# Side-chain swaps in a nanobody against RsfS

The starting design was a 112-residue nanobody (VHH) modelled against the bacterial ribosomal silencing factor RsfS. All structures and binding changes described here are computational predictions, not experimental observations.

Target sequence: MAGRIASIASDRKAIDLVVVDLRGMVGYTDFFVVCSGNTERQTKAIHDAVYRELKDGAALLPRRSEGLGEARWILLDYLDVVLHVFTPDAREFYRLENLWGDAPKRVVE

Starting nanobody: EVQLVESGGGLVQAGGSLRLSCVASGITGGLKLPAWYRQPPGNERDWVATILMVLRLAADSVKGRFTVSRDNAKNTLYLQMNSLEPEDTATYYCWDDYRQIWGQGTLVTVSS

The two are predicted to dock like this:
């Protein structure tokens, strides 16, 4: 599922796309997919693409979606995978990935 | 200028509970990505729990026993620790990832 979310985001031109493997470290979820959209509009477009394709193609809805108002940091919680979409300045500001510096990471082209 | 001060640590029997607090002072805009870490005696600091927006995340080893929360009006991060085990004995630290600062720590000792 993380690979599918990453593929959808990549097709929508998400940048700096990383899959973080949190299994055995975080009890809430298995993976984060972290990426950037250059603008708040692009972060929303990435969110919308993932939401719609999983809903239409897999009948999957997220447990929650947060951050759509400002769209500087959007979060989609699919339980086993959490998608994070940042503007680049918000990504640098929050440094989410640093919290689990030892976690295996896979850069997605 | 900016300081994180932990409190609420102490000696507790196995199976007991403690609530830790981390008060942030000198912060404009509040804590951004706060986290709890712990350092068992003779070991490295390990991540324990964090809040990401509305998500409350905790390490596998404490899942279901520890709950992180925050009060934005008081710039305070909390850690509710239930069903404590001797393996939870550690100095617990508050962390602000954006500012890259630690608190001084509060010692929790869980006796068997």
């Amino acid at each position: 599922m993380a690979g599918r979310i990453a593929s959808i985001a990549s097709d929508r031109k998400a940048i700096d796309l990383v899959v973080v493997d949190l299994r055995g470290m975080v009890g809430y979820t298995d993976f984060f997919v972290v990426c950037s959209g250059n603008t708040e509009r692009q972060t929303k477009a990435i969110h919308d693409a993932v939401y719609r394709e999983l809903k239409d193609g897999a009948a999957l809805l997220p447990r929650r979606s947060e951050g759509l108002g400002e769209a500087r940091w959007i979060l989609l919680d699919y339980l086993d995978v959490v998608l994070h979409v940042f503007t680049p300045d918000a990504r640098e500001f929050y440094r989410l990935e640093n919290l689990w510096g030892d976690a295996p990471k896979r850069v997605v082209e | 200028e900016v300081q994180l001060v932990e409190s609420g640590g102490g000696l507790v029997q196995a199976g007991g509970s403690l609530r830790l607090s981390c008060v942030a002072s000198g912060i404009t805009g509040g804590l951004k990505l706060p986290a709890w870490y712990r350092q068992p005696p003779g070991n490295e600091r390990d991540w324990v729990a964090t809040i990401l927006m509305v998500l409350r995340l905790a390490a596998d080893s404490v899942k279901g026993r520890f709950t992180v929360s925050r009060d934005n009006a008081k710039n305070t991060l909390y850690l509710q620790m239930n069903s404590l085990e001797p393996e939870d004995t550690a100095t617990y630290y508050c962390w602000d990832d954006y500012r890259q600062i630690w608190g001084q720590g509060t010692l929790v000792t869980v006796s068997s």

Residues are numbered sequentially along each chain, not by an antibody scheme. The nanobody's CDR2 lay across a largely hydrophobic target surface that included Tyr28, Phe32, Trp73, Leu75 and Trp100, and reached the charged Arg64 and Glu66. CDR1 and CDR3 rested against the target's helical residues Phe93, Tyr94, Leu96 and Leu99. From the framework, Trp47 packed against target Val26 and Trp100, while Tyr37, Asp60 and Lys63 hydrogen-bonded to the target backbone.

Each mutant was made from the best design so far and compared with it. Swapped residues always belong to the nanobody.

## Thr50→Trp, Met53→Thr and Arg56→Phe

In CDR2, Thr50 lay against target Leu99 and Trp100, Met53 against target Glu66, Trp73 and Leu75, and Arg56 grazed target Tyr28. With all three swapped, predicted affinity fell sharply. The model could not place the mutant reliably, so there were no contacts to read and no single swap could be blamed.

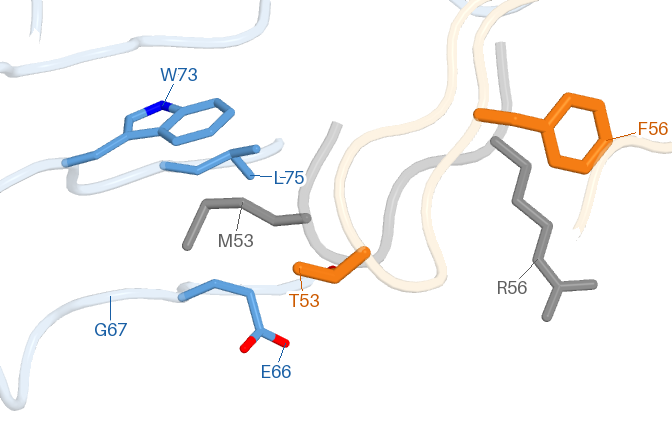
Met53→Thr and Arg56→Phe overlaid on the earlier pose near target Glu66, Trp73 and Leu75, with old side chains gray, new ones orange and target residues blue. Throughout, dashed lines are the polar contacts of just the one model drawn; some don't hold up in repeat predictions, and the text doesn't count them.

## Thr50→Ser

This swap removed a methyl group from the threonine that touched target Leu99 and Trp100. It was predicted to be neutral, and Thr50 stayed. Serine only brushed Leu99, which suggests that the lost packing had contributed little.

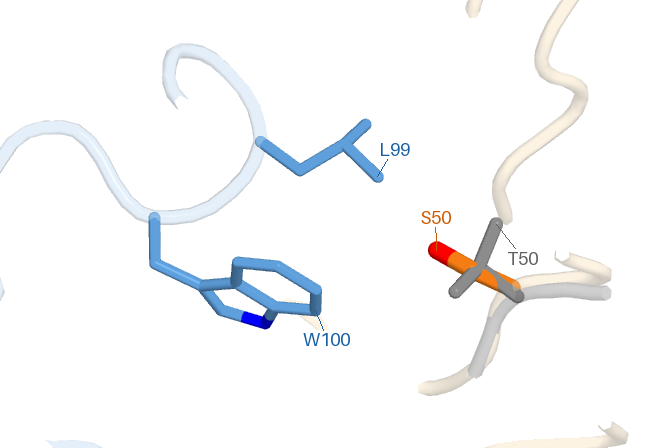
Thr50→Ser beside target Leu99 and Trp100.

## Leu55→Gly and Leu57→Phe

Leu55 sat among target Tyr28, Arg64, Leu75 and Val82, and Leu57 met target Tyr28 and Trp100. The double mutant was a much poorer predicted binder and had no dependable pose. Glycine may have left a hydrophobic hollow empty, or phenylalanine may have crowded its neighbours; the effects could not be separated.

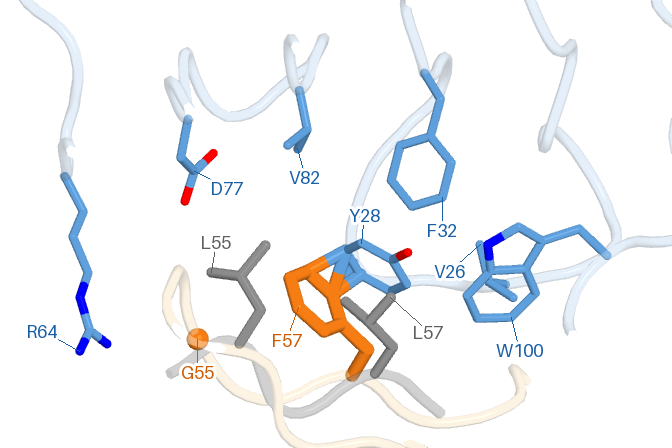
Leu55→Gly and Leu57→Phe among target Tyr28, Phe32, Val82 and Trp100.

## Leu33→Val, Ala58→Met and Tyr98→Trp

Leu33 in CDR1 contacted target Leu96 and Leu99, Ala58 in CDR2 made a backbone hydrogen bond with target Gly27, and Tyr98 in CDR3 leaned on target Phe93. Together the swaps were predicted to be deleterious. The mutant's placement was uncertain, leaving the cause open.

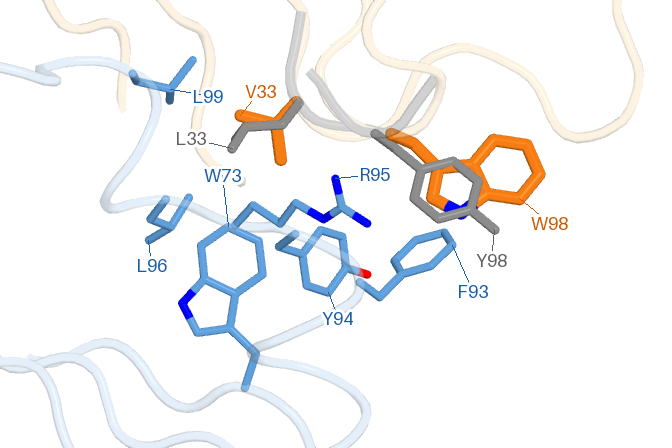
Leu33→Val and Tyr98→Trp near target Phe93, Tyr94, Leu96 and Leu99.

## Met53→Leu and Trp95→Leu

Met53 stretched over target Glu66, Trp73 and Leu75, whereas the nanobody's Trp95 hardly reached target Leu99. Predicted affinity decreased greatly, and no trustworthy complex emerged. A branched side chain might fit position 53 badly, or the tryptophan might support the nanobody's own structure.

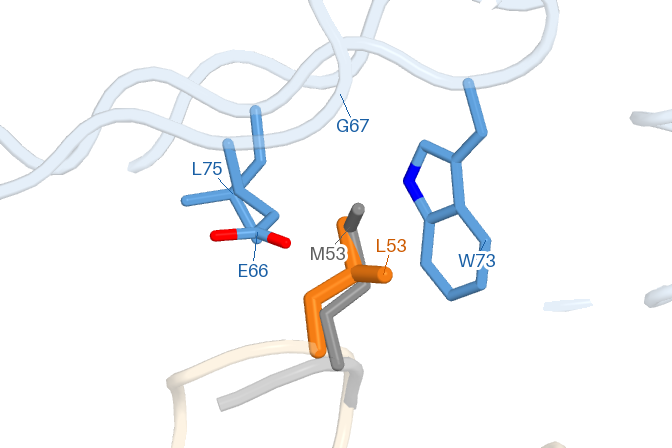
Met53→Leu beside target Glu66, Gly67, Trp73 and Leu75.

## Leu52→Arg

Leu52 in CDR2 nestled against target Phe32, Trp73 and Leu96. Arginine there made a poorer predicted binder, which the model could not position with confidence. The likely reason was the cost of putting a long, charged side chain among aromatic and aliphatic groups.

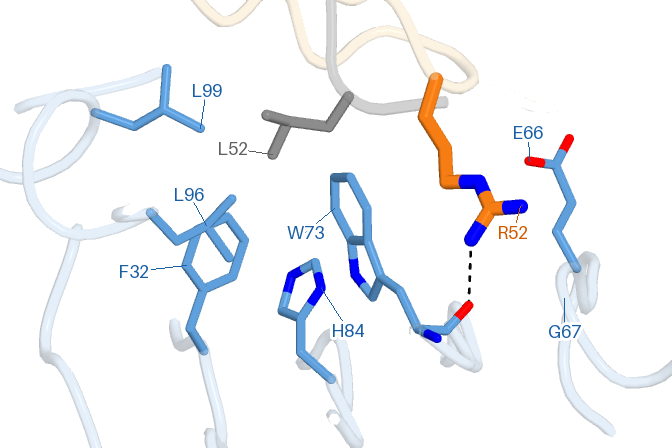
Leu52→Arg with target Phe32, Trp73, His84 and Leu96.

## Val54→Ser

Val54 in CDR2 rested on Arg64 and Glu66, two charged residues on a target strand. With serine, predicted affinity rose sharply, and this mutant became the best design so far.

Ser54 hydrogen-bonded to both residues through its backbone and its side chain. Nearby, the nanobody's Leu33 traded target Leu99 for Trp73, and Leu55 lost contact with target Arg64. Valine had offered only hydrocarbon to a polar spot; the small hydroxyl-bearing side chain probably satisfied those groups and let the backbone approach as well.

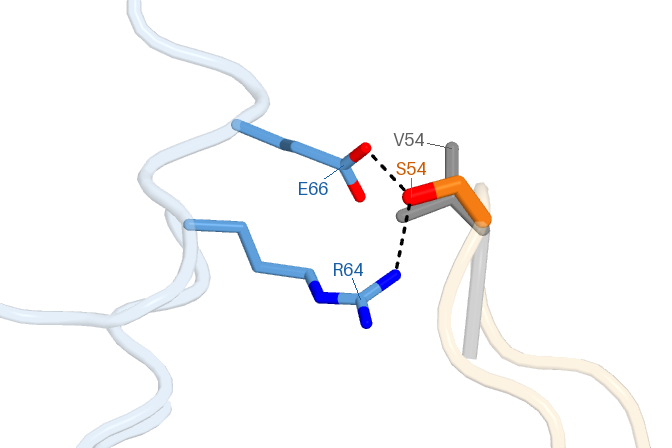
Val54→Ser next to target Arg64 and Glu66.

## Leu57→Tyr

In the Ser54 design, Leu57 was surrounded by target Val26, Tyr28, Phe32 and Trp100. Tyrosine was predicted to be strongly deleterious.

The ring reached target Thr29 but lost Trp100. The nanobody's Ser54 gave up its backbone bond to target Arg64, and Leu55 shifted from target Tyr28 toward Arg64 and Asp77. Tyrosine was probably too large for the leucine's pocket and disturbed the rest of CDR2.

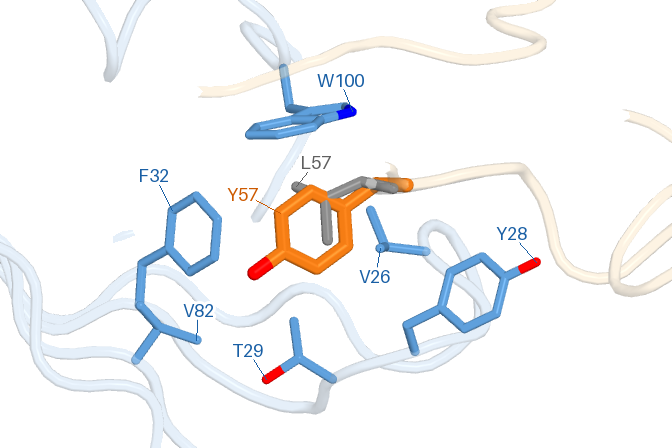
Leu57→Tyr among target Val26, Tyr28, Thr29, Phe32 and Trp100.

## Leu33→Val

Leu33 now touched target Trp73, Tyr94 and Leu96. Shortening it to valine left predicted affinity essentially unchanged, and the swap was not kept. Valine held Trp73 and Tyr94 and exchanged Leu96 for Leu99, while the nanobody's Asp97 met target Arg95. One hydrophobic arrangement seemed about as good as the other.

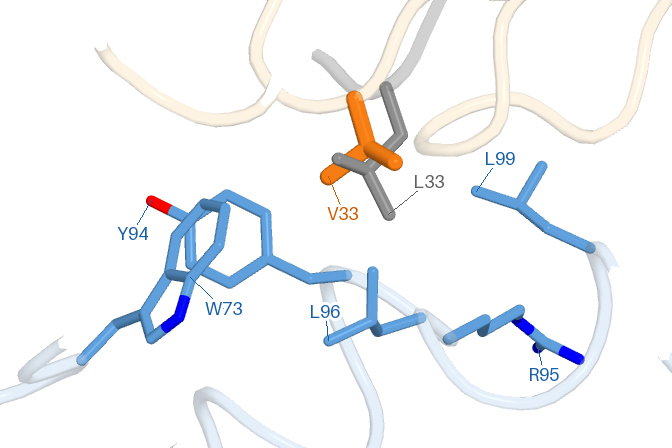
Leu33→Val with target Trp73, Tyr94, Leu96 and Leu99.

## Ala35→Leu

Ala35 in CDR1 made only glancing contact with target Leu99. Leucine was predicted to be neutral and was not carried forward. Both Leu35 and Leu33 then packed against target Leu99, but the nanobody's Lys32 lost target Tyr94, so gain and loss may have cancelled.

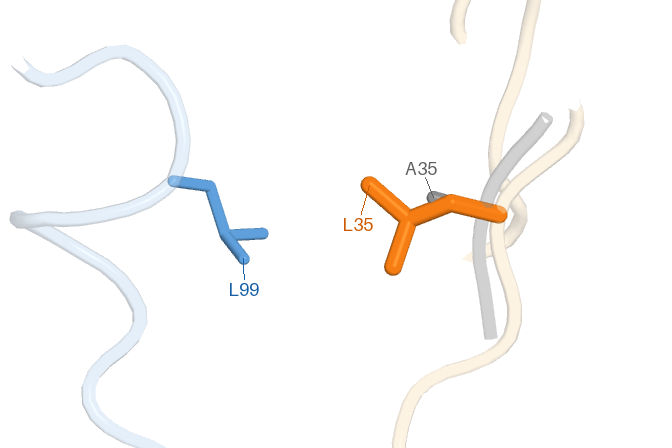
Ala35→Leu beside target Leu99.

## Leu33→Phe, Leu55→Ile and Ala59→Gly

Leu33 lay against target Trp73, Tyr94 and Leu96, Leu55 against target Tyr28, Leu75 and Val82, and Ala59 skimmed target Met25 and Gly27. Predicted affinity fell steeply, with no convincing placement of the mutant. Added bulk, altered branching and a looser backbone were all possible causes.

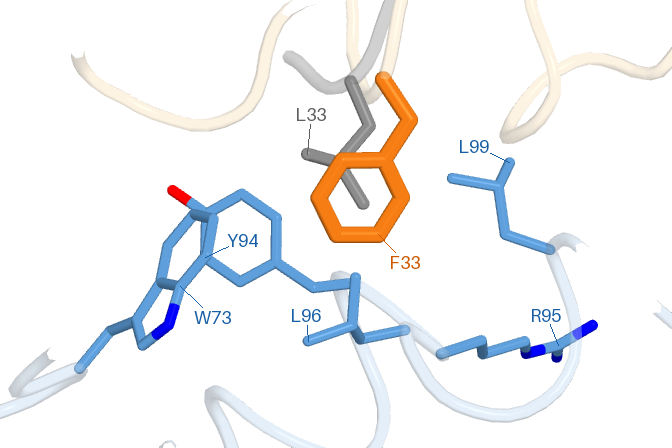
Leu33→Phe near target Trp73, Tyr94 and Leu96.

## Leu33→Trp

Here the leucine facing target Trp73, Tyr94 and Leu96 was the only residue changed. The result was a far poorer predicted binder. Tryptophan touched the same three residues, and the nanobody's Lys32 lost target Tyr94. Those contacts hardly explained so large a drop, though crowding would fit with valine having been tolerated.

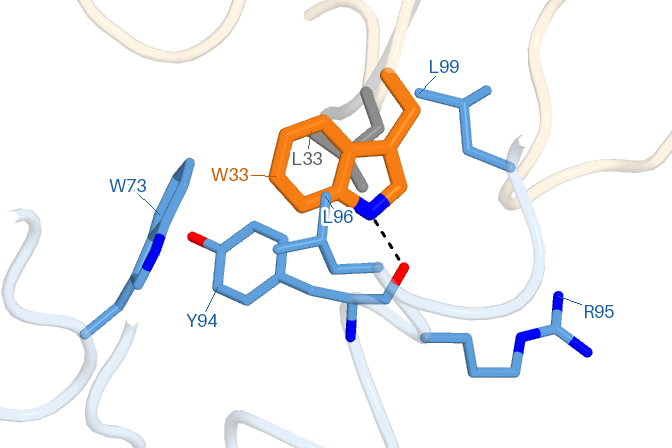
Leu33→Trp against target Trp73, Tyr94 and Leu96.

## Met53→Arg and Ala58→Tyr

Met53 covered target Glu66, Trp73 and Leu75, and Ala58 was paired through its backbone with target Gly27. The two swaps were predicted to be highly deleterious.

Yet Arg53 kept methionine's packing partners, formed a salt bridge with target Glu70 and hydrogen-bonded to the target backbone at Trp73. Tyr58 preserved the Gly27 bond. The contacts did not account for the loss, a reminder that a new salt bridge need not improve a design.

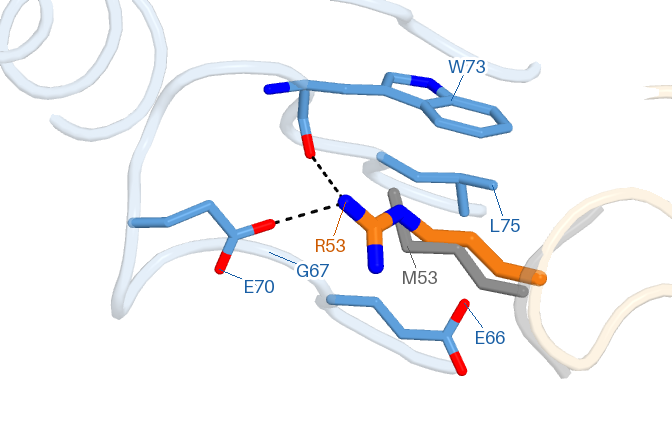
Met53→Arg with target Glu66, Glu70, Trp73 and Leu75.

## Leu57→Tyr and Asp97→Asn

Leu57 filled the pocket of target Val26, Tyr28, Phe32 and Trp100, while Asp97 in CDR3 only brushed target Tyr94, Arg95 and Asn98. Predicted affinity decreased, though less than with Leu57→Tyr alone.

Tyr57 again lost target Trp100. Asn97 hydrogen-bonded to the target backbone at Tyr94 and Arg95 and packed against target Leu99. Unlike aspartate, asparagine can donate hydrogen bonds to backbone carbonyls, which may have offset part of the tyrosine's cost.

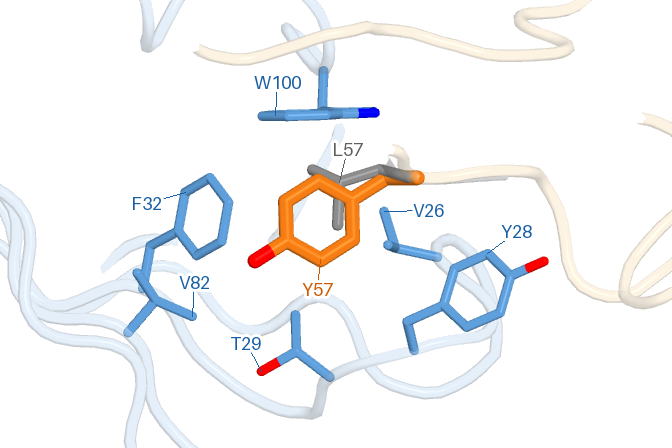
Leu57→Tyr with target Val26, Tyr28, Phe32 and Trp100.

## Leu55→Arg and Asp97→Tyr

Leu55 contacted target Tyr28, Leu75 and Val82, and Asp97 sat loosely by target Tyr94, Arg95 and Asn98. This mutant was a much poorer predicted binder, and its pose was unresolved. A charge in the hydrophobic site at 55 or a bulky ring at 97 could each have been responsible.

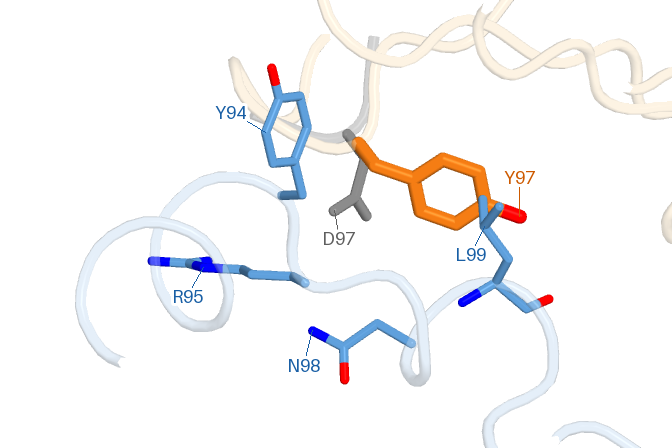
Asp97→Tyr overlaid on the earlier pose near target Tyr94, Arg95, Asn98 and Leu99.

## Leu33→Val and Tyr98→Ala

Leu33 touched target Trp73, Tyr94 and Leu96, and Tyr98 lay on target Phe93. The pair was predicted to be beneficial, and both swaps joined Ser54 in the best design so far.

Val33 contacted target Tyr94 and Leu99, Ala98 still reached target Phe93, and the nanobody's Asp97 and Gln100 gained contact with target Arg95. Because Leu33→Val alone had been neutral, the gain probably came from Tyr98→Ala, by itself or in concert with valine. Removing the ring may have let CDR3 settle closer to the helix.

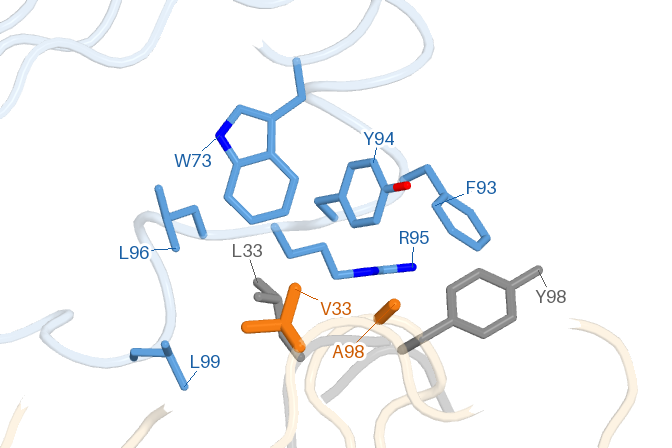
Leu33→Val and Tyr98→Ala beside target Phe93, Tyr94, Arg95 and Leu99.

## Leu52→Phe, Met53→Ile and Leu55→Lys

Leu52 met target Phe32, Trp73 and Leu96; Met53 met target Glu66, Gly67, Trp73 and Leu75; and Leu55 met target Tyr28, Leu75 and Val82. Predicted affinity dropped heavily, and the model found no reliable way to seat the mutant. Changing size, branching and charge at once probably disrupted CDR2's hydrophobic face.

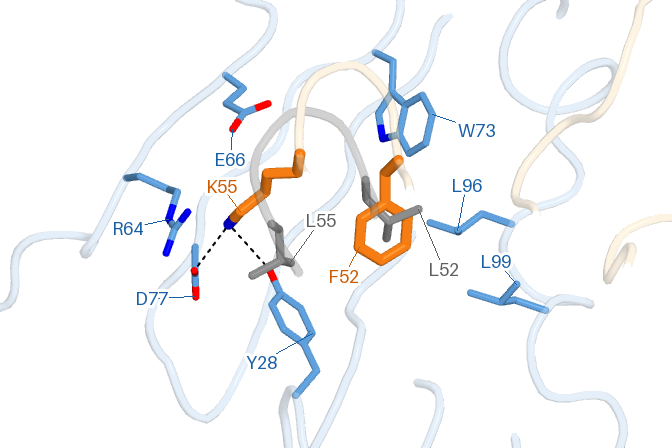
Leu52→Phe and Leu55→Lys near target Tyr28, Arg64, Trp73 and Leu96.

## Met53→Lys, Ala58→Tyr and Asp97→Asn

Met53 spanned target Glu66, Gly67, Trp73 and Leu75, Ala58 held its backbone bond to target Gly27, and Asp97 lay against target Arg95 and Leu99. Predicted affinity increased, and all three swaps were kept.

Lys53 packed along target Glu66, Trp73 and Leu75 and hydrogen-bonded to the Trp73 backbone, while Tyr58 retained the Gly27 bond. Asn97 bonded to target Asn98 and to the backbone of target Tyr94 and Arg95. The nanobody's Ala98 and Tyr37 gained bonds to target Arg95 and Leu99 respectively, although Asp60 lost one to target Met25.

No swap was isolated, but asparagine was a plausible contributor, having earlier softened the Leu57→Tyr loss. Tyr58 had now appeared in both a gain and a loss, so its own effect remained unclear.

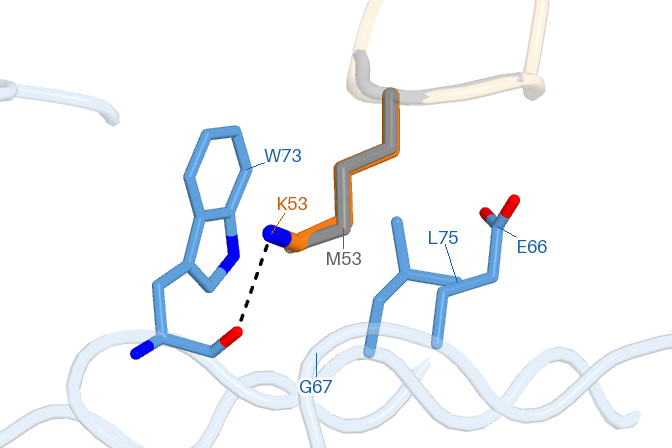
Met53→Lys alongside target Glu66, Gly67, Trp73 and Leu75.

## The resulting design

The best design overall carried Leu33→Val, Met53→Lys, Val54→Ser, Ala58→Tyr, Asp97→Asn and Tyr98→Ala. It was a far better predicted binder than the starting nanobody, with a confidently modelled interface.

Final nanobody: EVQLVESGGGLVQAGGSLRLSCVASGITGGLKVPAWYRQPPGNERDWVATILKSLRLYADSVKGRFTVSRDNAKNTLYLQMNSLEPEDTATYYCWDNARQIWGQGTLVTVSS

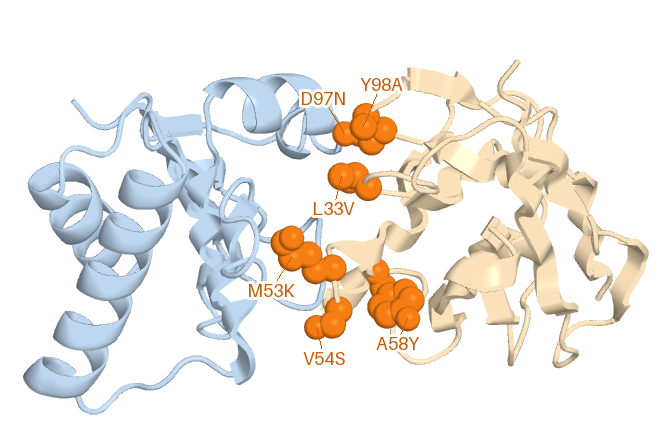
The whole complex, with the target pale blue, the nanobody pale orange and side chains that differ from the start as orange spheres.

## What the predictions favored against RsfS

The predictions favored a hydrophobic CDR2 core with well-placed hydrogen bonds around it. Leucines at nanobody positions 52, 55 and 57 covered target Tyr28, Phe32, Trp73, Leu75, Val82, Leu96 and Trp100. Every mutant that replaced one lost predicted affinity, although position 55 was never changed alone. Framework Trp47, Tyr37 and Lys63, together with the backbone of residue 58, flanked this core.

The clearest gain came from a small polar residue, serine, at position 54, facing target Arg64 and Glu66. At 53, unbranched methionine or lysine could lie along target Trp73 and Leu75. Against the target's helical patch, the predictions favored leucine or valine at 33 and, on evidence from combined swaps, asparagine at 97 and alanine at 98. Serine at 50 and leucine at 35 made little difference.

The changes to avoid were large aromatics at 33 and 57, a charge at 52, and probably a charge or glycine at 55. Extra contacts alone were a poor guide: predicted affinity rose when swaps added hydrogen bonds or trimmed bulk while leaving the three CDR2 leucines in place.